The target is protein BOLA2 from Mesangiospermae.

Target sequence: MGVTKEQVESSLTSKLKPSHLEVTDTSGGCGASFVVEIVSEQFEGKRLLERHRLVNAALEEEMKEIHALSIKKAITPEQWKQQQESVEPKSEA

Starting binder sequence: GMRDFLRFLKNLLYKHNKYGITYSFAIREGEKMKEKVKAMPGDTSDAVDLIDFFLYLLRMYKKLGKSASSLKALIKYMIMLAEQQLAQ

Backbone model:
């Protein structure tokens, strides 16, 4: 119960320097589960797994205390801009 | 590929809700599912990458001593990711 939304935001901001960040508390009464949407240049050239690993690494200390973490979006500023203007390009199957 | 992994995750969630599973069980089943997906025709690299991420998180959550409800949340997170990949 010791990790706040603000602590998660602070750690992600300091380590990943996002241009856009949304952290949502989704716990049903604990305040210990979070969903993250994050836009960072540091994701450039990185695959899905690597981007999610970077977010988990940035929150290493918080992970010891929180119940669960989900990353809804981990995209570059370019991908974010494309989503604002149109649907995100389809991945190759 | 990804649809097969999504089906696997939904079944895993069902089993967890019904009678509870352990992290060790989930890891073993995930390892089996990874090999099954690798053997499927077509490009399965995105699905294999997601299965690897699932296994990574399962092992980390197990190491940290996280609860059965944390396992449930982790499976739901993987379902969300698989669904997002399929919707693109």
């Amino acid at each position: 119960m010791g990790v706040t939304k603000e602590q998660v935001e602070s750690s992600l901001t300091s380590k990943l320097k996002p241009s856009h960040l949304e952290v949502t508390d989704t716990s049903g009464g604990c305040g210990a589960s979070f969903v993250v949407e994050i836009v960072s240049e540091q994701f450039e050239g990185k695959r899905l797994l690597e981007r999610h690993r970077l977010v988990n690494a940035a929150l290493e200390e918080e992970m010891k205390e929180i119940h669960a973490l989900s990353i809804k979006k981990a995209i570059t500023p370019e991908q974010w801009k494309q989503q604002q203007e149109s649907v995100e390009p389809k991945s190759e199957a | 590929g990804m649809r097969d992994f999504l089906r696997f995750l939904k079944n895993l969630l069902y089993k967890h809700n019904k009678y509870g599973i352990t992290y060790s069980f989930a890891i073993r089943e995930g390892e089996k599912m990874k090999e099954k997906v690798k053997a499927m025709p077509g490009d399965t690299s995105d699905a294999v990458d997601l299965i690897d991420f699932f296994l990574y998180l399962l092992r980390m959550y197990k190491k940290l001593g996280k609860s059965a409800s944390s396992l449930k949340a982790l499976i739901k997170y993987m379902i969300m990711l698989a669904e997002q990949q399929l919707a693109q």

All structures and binding effects described here come from prediction, not from measurement.

## Variant 1

Q: What does Asp49Pro + Gln85Leu do to the starting binder?

A: The modelled interaction gets stronger. In the binder's third helix, Asp49 forms a salt bridge with target Arg47, whereas Pro49 only grazes target Leu49 and Arg53. In the fourth helix, Leu85 rests against target Leu48, which Gln85 hardly reaches. Binder Tyr77 also gains a hydrogen bond to target Asn56. Either edit could be responsible, and both enter the parent sequence, the best design so far and the basis for the next comparison.

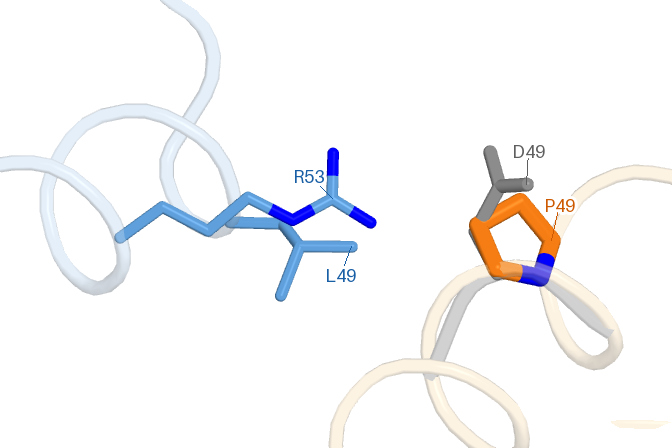
Asp49Pro near target Leu49 and Arg53, with the old binder overlaid on the new pose; old side chains are gray, new ones orange and target residues blue. Dashes in these pictures mark polar contacts in a single prediction; some don't hold up in repeat predictions, and the text doesn't count them.

## Variant 2

Q: What happens with Leu85Gln alone?

A: This reversal is predicted to destabilize the complex. Gln85 makes only glancing contact with target Leu48, and binder Tyr77 loses its bond to target Asn56. Leucine probably offers Leu48 a better nonpolar partner, and it stays.

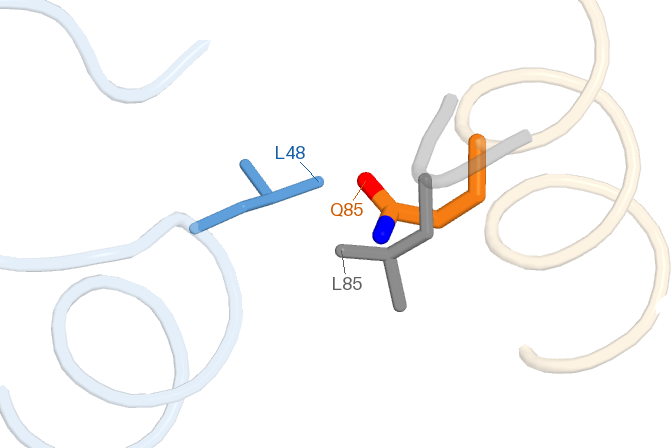
Leu85Gln beside target Leu48.

## Variant 3

Q: How does Tyr77Asn, in the fourth helix, fare?

A: The modelled interaction gets weaker. Tyr77 hydrogen-bonds to target His52 and Asn56 and lies against His52, Ser70 and Ile71. Asn77 bonds to target Ser70 and the Leu69 backbone, but packs only against Ser70. It seems too short to bridge the target's helix and strand, so tyrosine remains.

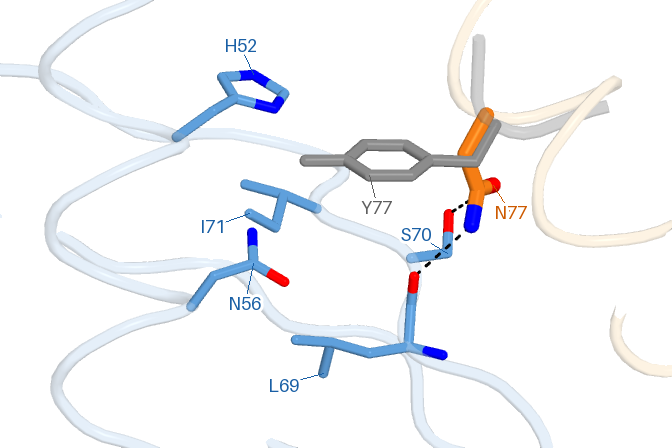
Tyr77Asn with target His52, Asn56, Leu69, Ser70 and Ile71.

## Variant 4

Q: What follows from Tyr77Thr + Leu81Phe?

A: The pair is predicted to destabilize the complex severely. No reliable binding arrangement emerges, so the new contacts are unknown. Threonine may lack the reach of Tyr77, and phenylalanine may crowd the spot where Leu81 meets target Leu48 and His52. Neither edit is kept.

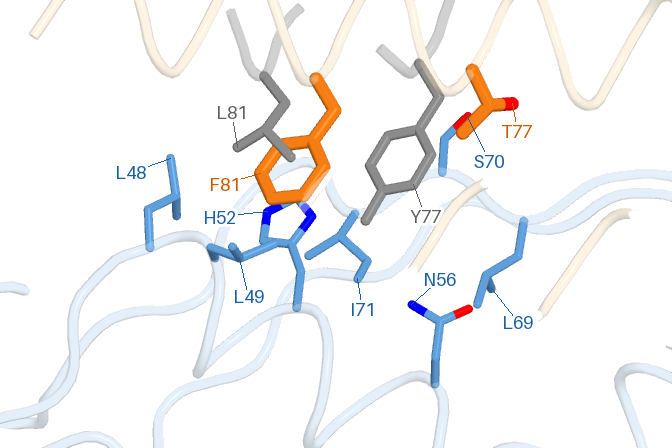
Tyr77Thr + Leu81Phe with target Leu48, Leu49, His52, Asn56 and Leu69 to Ile71.

## Variant 5

Q: What is the effect of Ser69His + Ser70His + Gln88Phe?

A: The modelled interaction becomes much weaker, and the binder's placement is uncertain. In the parent sequence, both fourth-helix serines hydrogen-bond to target His67, while the terminal Gln88 just brushes target Leu48. Histidines may be too bulky for the close approach to His67, though the edits cannot be separated. All are discarded.

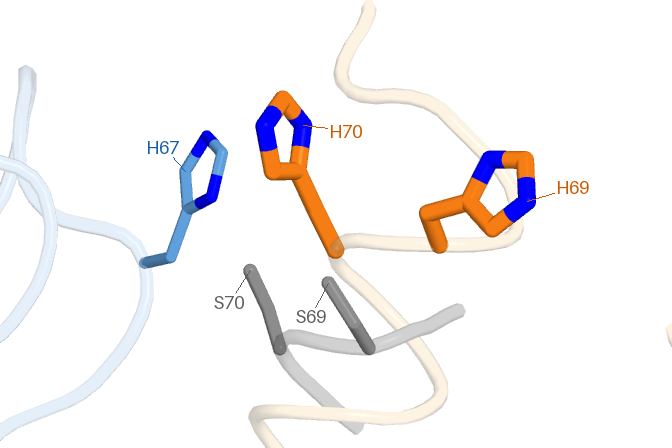
Ser69His and Ser70His beside target His67.

## Variant 6

Q: What does Leu64Tyr, at the end of the third helix, change?

A: It is predicted to stabilize the complex. Leu64 packs against target Lys64, and Tyr64 extends that contact to target Met63. A broad ring plausibly covers the nonpolar parts of these long side chains better. Tyr64 joins the parent sequence.

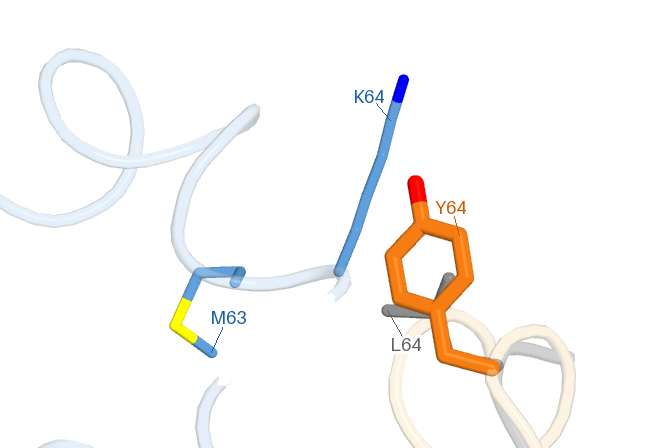
Leu64Tyr with target Met63 and Lys64.

## Variant 7

Q: How does the complex respond to Tyr77Arg + Leu85Phe?

A: The modelled interaction weakens sharply. Arg77 keeps a bond to target Asn56 and engages Leu69, but gives up His52, Ser70 and Ile71. Phe85 reaches target Leu49 as well as Leu48. Elsewhere, binder Tyr61 and Ser69 lose hydrogen bonds to the target. Losing the Tyr77 ring is a likely cause, though Phe85 may contribute, and the parent sequence stands.

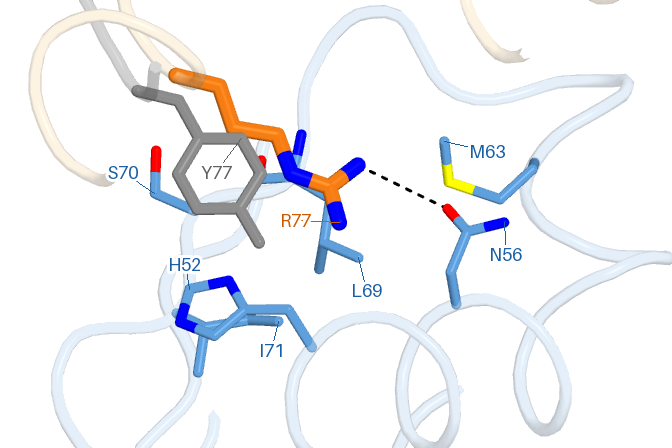
Tyr77Arg with target His52, Asn56, Met63, Leu69, Ser70 and Ile71.

## Variant 8

Q: What comes of Leu50Tyr + Leu85Gln?

A: Together they are predicted to stabilize the complex. Tyr50, in the third helix, sits against target Leu49 just as Leu50 does. Gln85 loosens contact with target Leu48, and a backbone bond from binder Pro49 to target Arg53 disappears. Since Leu85Gln alone is unfavorable in variant 2, Tyr50 probably supplies the gain, perhaps through its larger surface. Both edits carry forward.

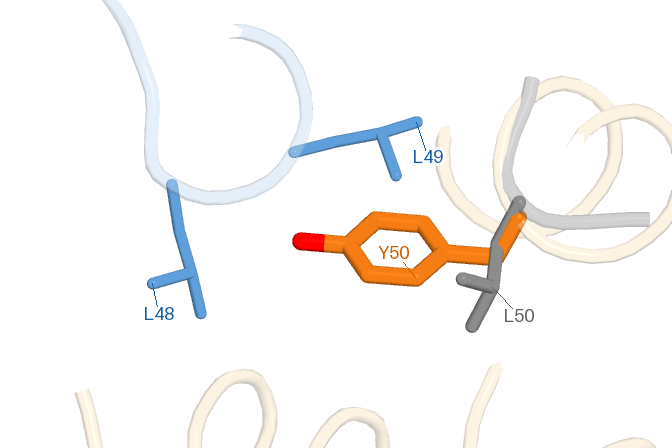
Leu50Tyr with target Leu48 and Leu49.

## Variant 9

Q: What does Tyr61Phe do in the third helix?

A: The modelled interaction gets weaker. Tyr61 packs against target Met63 and Ala68 and hydrogen-bonds to the Leu69 backbone, whereas Phe61 retains only Met63. The hydroxyl apparently ties the ring to the target's strand, so tyrosine stays.

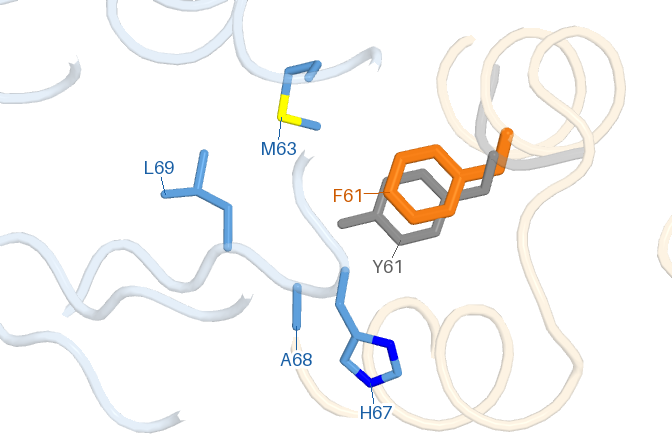
Tyr61Phe with target Met63, His67, Ala68 and Leu69.

## Variant 10

Q: What is the result of Tyr77Met + Gln84Trp?

A: A large destabilization is predicted. Met77 abandons target His52, Ser70 and Ile71 and scarcely meets Leu69. Trp84 packs against target Leu48, His52 and Lys72, but lacks the Gln84 hydrogen bond to the Lys72 backbone. Binder Tyr61 also loses its hold on the strand. The added bulk seems not to make up for these losses, and both edits are dropped.

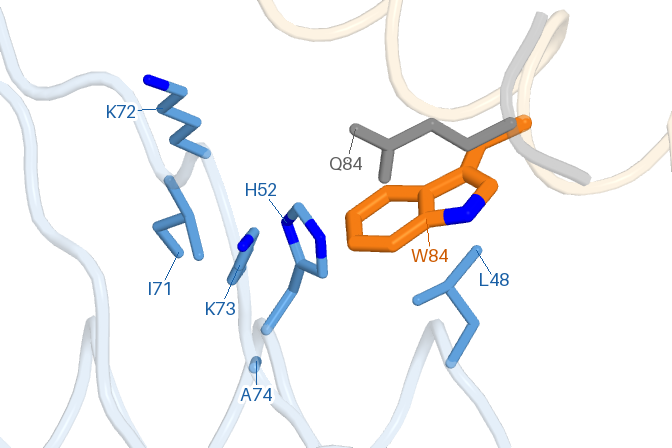
Gln84Trp with target Leu48, His52 and Ile71 to Ala74.

## Variant 11

Q: How does Tyr50Phe + Phe53Tyr + Met60Phe, all in the third helix, turn out?

A: The modelled interaction gets stronger. Phe50 still rests on target Leu49. Tyr53 keeps target Leu49, Arg53 and Asn56, leaves His52, and adds a hydrogen bond to Asn56. Phe60 covers target Met63 and Lys64, where Met60 covers only Met63, while binder Tyr61 and Tyr64 withdraw from Met63. Binder Lys66 gains a bond to the target's Lys64 backbone. The new bonds and broader ring could each help, and all three edits enter the parent sequence.

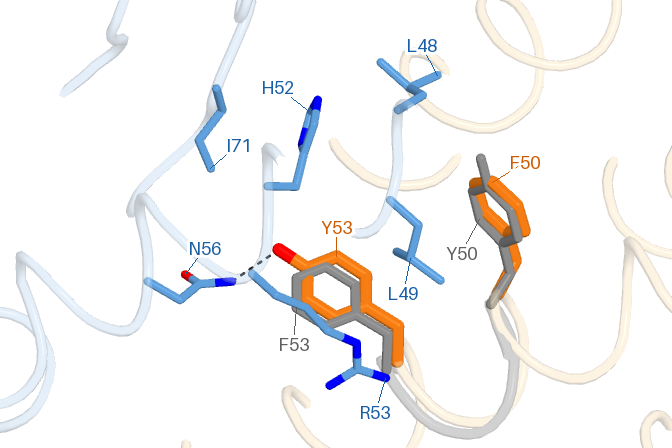
Phe53Tyr and Tyr50Phe with target Leu48, Leu49, His52, Arg53, Asn56 and Ile71.

## Variant 12

Q: What happens when Pro49Asp + Tyr64Leu restores two starting residues?

A: The modelled interaction gets far weaker. Asp49 regains its salt bridge with target Arg47, and Leu64 touches target Met63 as well as Lys64. However, binder Phe60 loses target Lys64, and binder Tyr61 loses target Ala68 and Leu69. A less favorable seating of the third helix may explain the result, with neither edit isolated. Pro49 and Tyr64 remain.

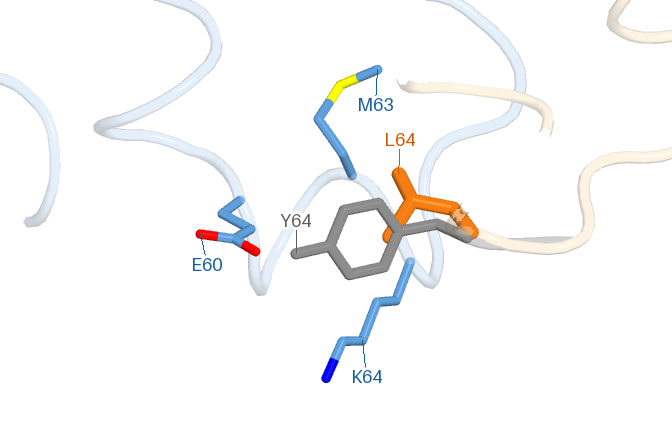
Tyr64Leu with target Glu60, Met63 and Lys64, the old binder overlaid on the new pose.

## Variant 13

Q: What does Phe50Tyr do on its own?

A: The modelled interaction is essentially unchanged. Either ring packs against target Leu49, so the hydroxyl appears unimportant. This also suggests that the gain in variant 11 comes from binder position 53, position 60 or both. Phe50 is retained.

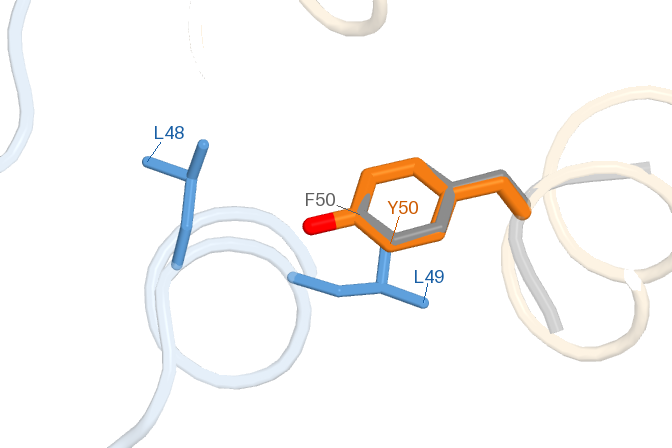
Phe50Tyr with target Leu48 and Leu49.

## Variant 14

Q: How does Tyr53Phe + Phe60Lys compare with the parent sequence?

A: It is predicted to destabilize the complex. Phe53 recovers contact with target His52 but cannot hydrogen-bond to Asn56. Lys60 trades packing against target Met63 and Lys64 for a salt bridge with target Glu60. That charge pair, possibly exposed to water, seems not to repay the combined losses. Neither edit is adopted.

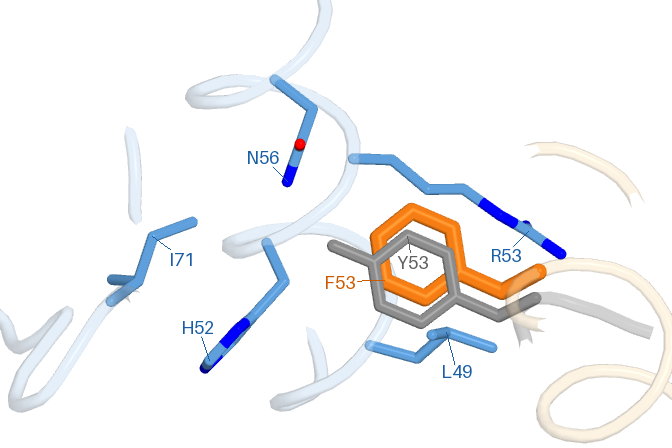
Tyr53Phe with target Leu49, His52, Arg53, Asn56 and Ile71.

## Variant 15

Q: What effect does Phe60Asn + Lys66Tyr have?

A: The modelled interaction weakens. Asn60 finds no lasting partner in place of target Met63 and Lys64. Lys66, in the loop between the binder's third and fourth helices, hydrogen-bonds to the backbone of target Met63, Lys64 and Ile66, while Tyr66 only leans on His67. Either loss could matter, and the parent sequence is unchanged.

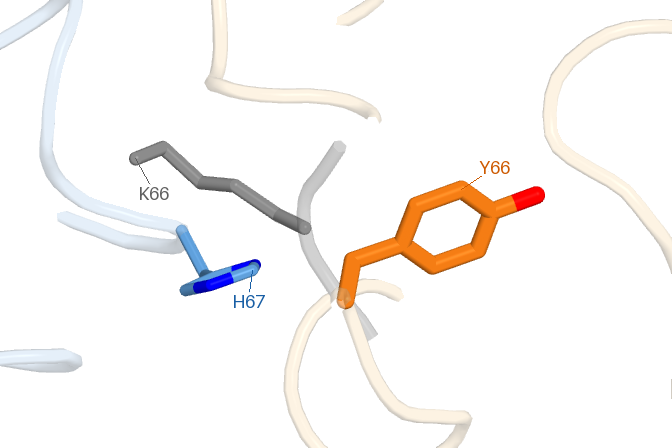
Lys66Tyr beside target His67, the old binder overlaid on the new pose.

## Variant 16

Q: What about Lys66Glu?

A: Reversing the charge is predicted to destabilize the complex. Glu66 makes no stable target contact, and binder Ser70 loses a bond to the target's His67 backbone. Lysine's amino group probably donates hydrogen bonds to carbonyl oxygens at the end of the target's helix, which a carboxylate cannot do. Lys66 stays.

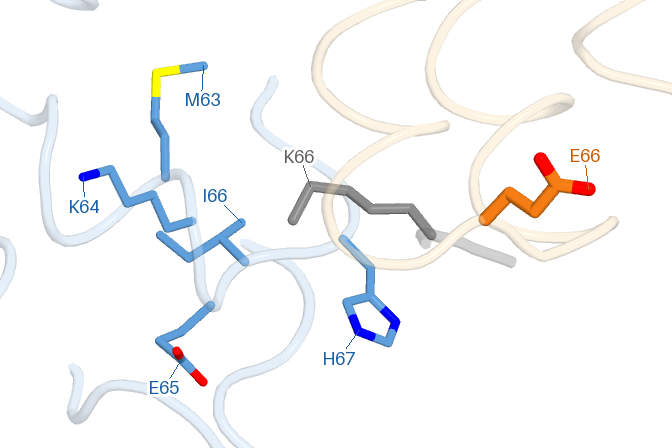
Lys66Glu with target Met63, Lys64, Glu65, Ile66 and His67.

## Variant 17

Q: Where does Lys66Leu leave the complex?

A: The modelled interaction is much weaker. Leu66 packs against target His67, but its side chain cannot replace lysine's bonds to the target backbone. The contacts do not explain why leucine costs more than glutamate. Lysine is kept.

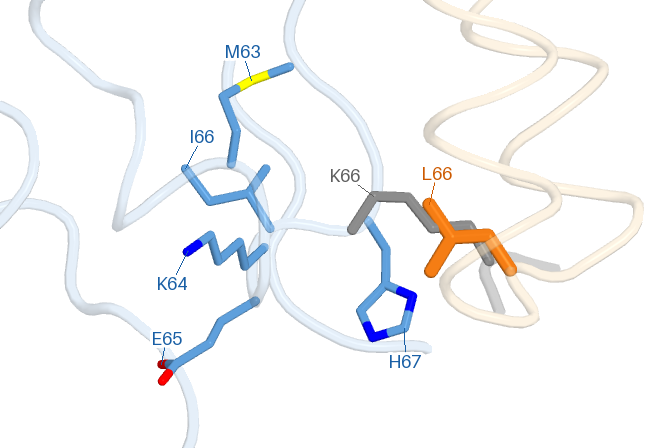
Lys66Leu with target Met63, Lys64, Glu65, Ile66 and His67.

## What BOLA2 wants from a binder

The best design overall is variant 11, with a modelled interaction far stronger than at the start. It carries Asp49Pro + Leu50Phe + Phe53Tyr + Met60Phe + Leu64Tyr, and position 85 is back to glutamine.

Final binder sequence: GMRDFLRFLKNLLYKHNKYGITYSFAIREGEKMKEKVKAMPGDTSDAVPFIDYFLYLLRFYKKYGKSASSLKALIKYMIMLAEQQLAQ

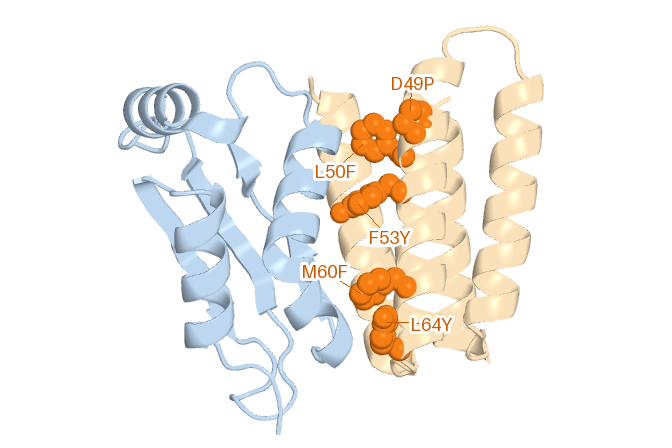
The final complex, with the target in pale blue, the binder in pale orange and side chains that differ from the start as orange spheres.

The predictions favor aromatic rings along the binder's third helix: phenylalanine or tyrosine at position 50 against target Leu49, and Tyr64 against target Lys64. Tyr53 at target Asn56 and Phe60 over target Met63 and Lys64 are favored together, though neither is tested alone. Pro49 likewise appears only in combined edits.

They also favor well-placed hydrogen bonds: binder Tyr61 to the target's Leu69 backbone, binder Lys66 to the backbone around target Met63 to Ile66, and binder Tyr77 to target His52, with its ring against target Ser70 and Ile71. Binder Ser70 at target His67, Leu81 at target Leu48 and His52, and Met80 and Gln84 at target Lys72 complete the interface, with their individual contributions untested.

The predictions argue against replacing Tyr77, removing the Tyr61 hydroxyl, or putting an acidic or nonpolar residue at binder position 66. Bulkier residues at binder positions 69, 70, 81 and 84 warrant caution, although each is tried only alongside other edits. Giving up aromatic packing while gaining a salt bridge is also disfavored in the variants that do so.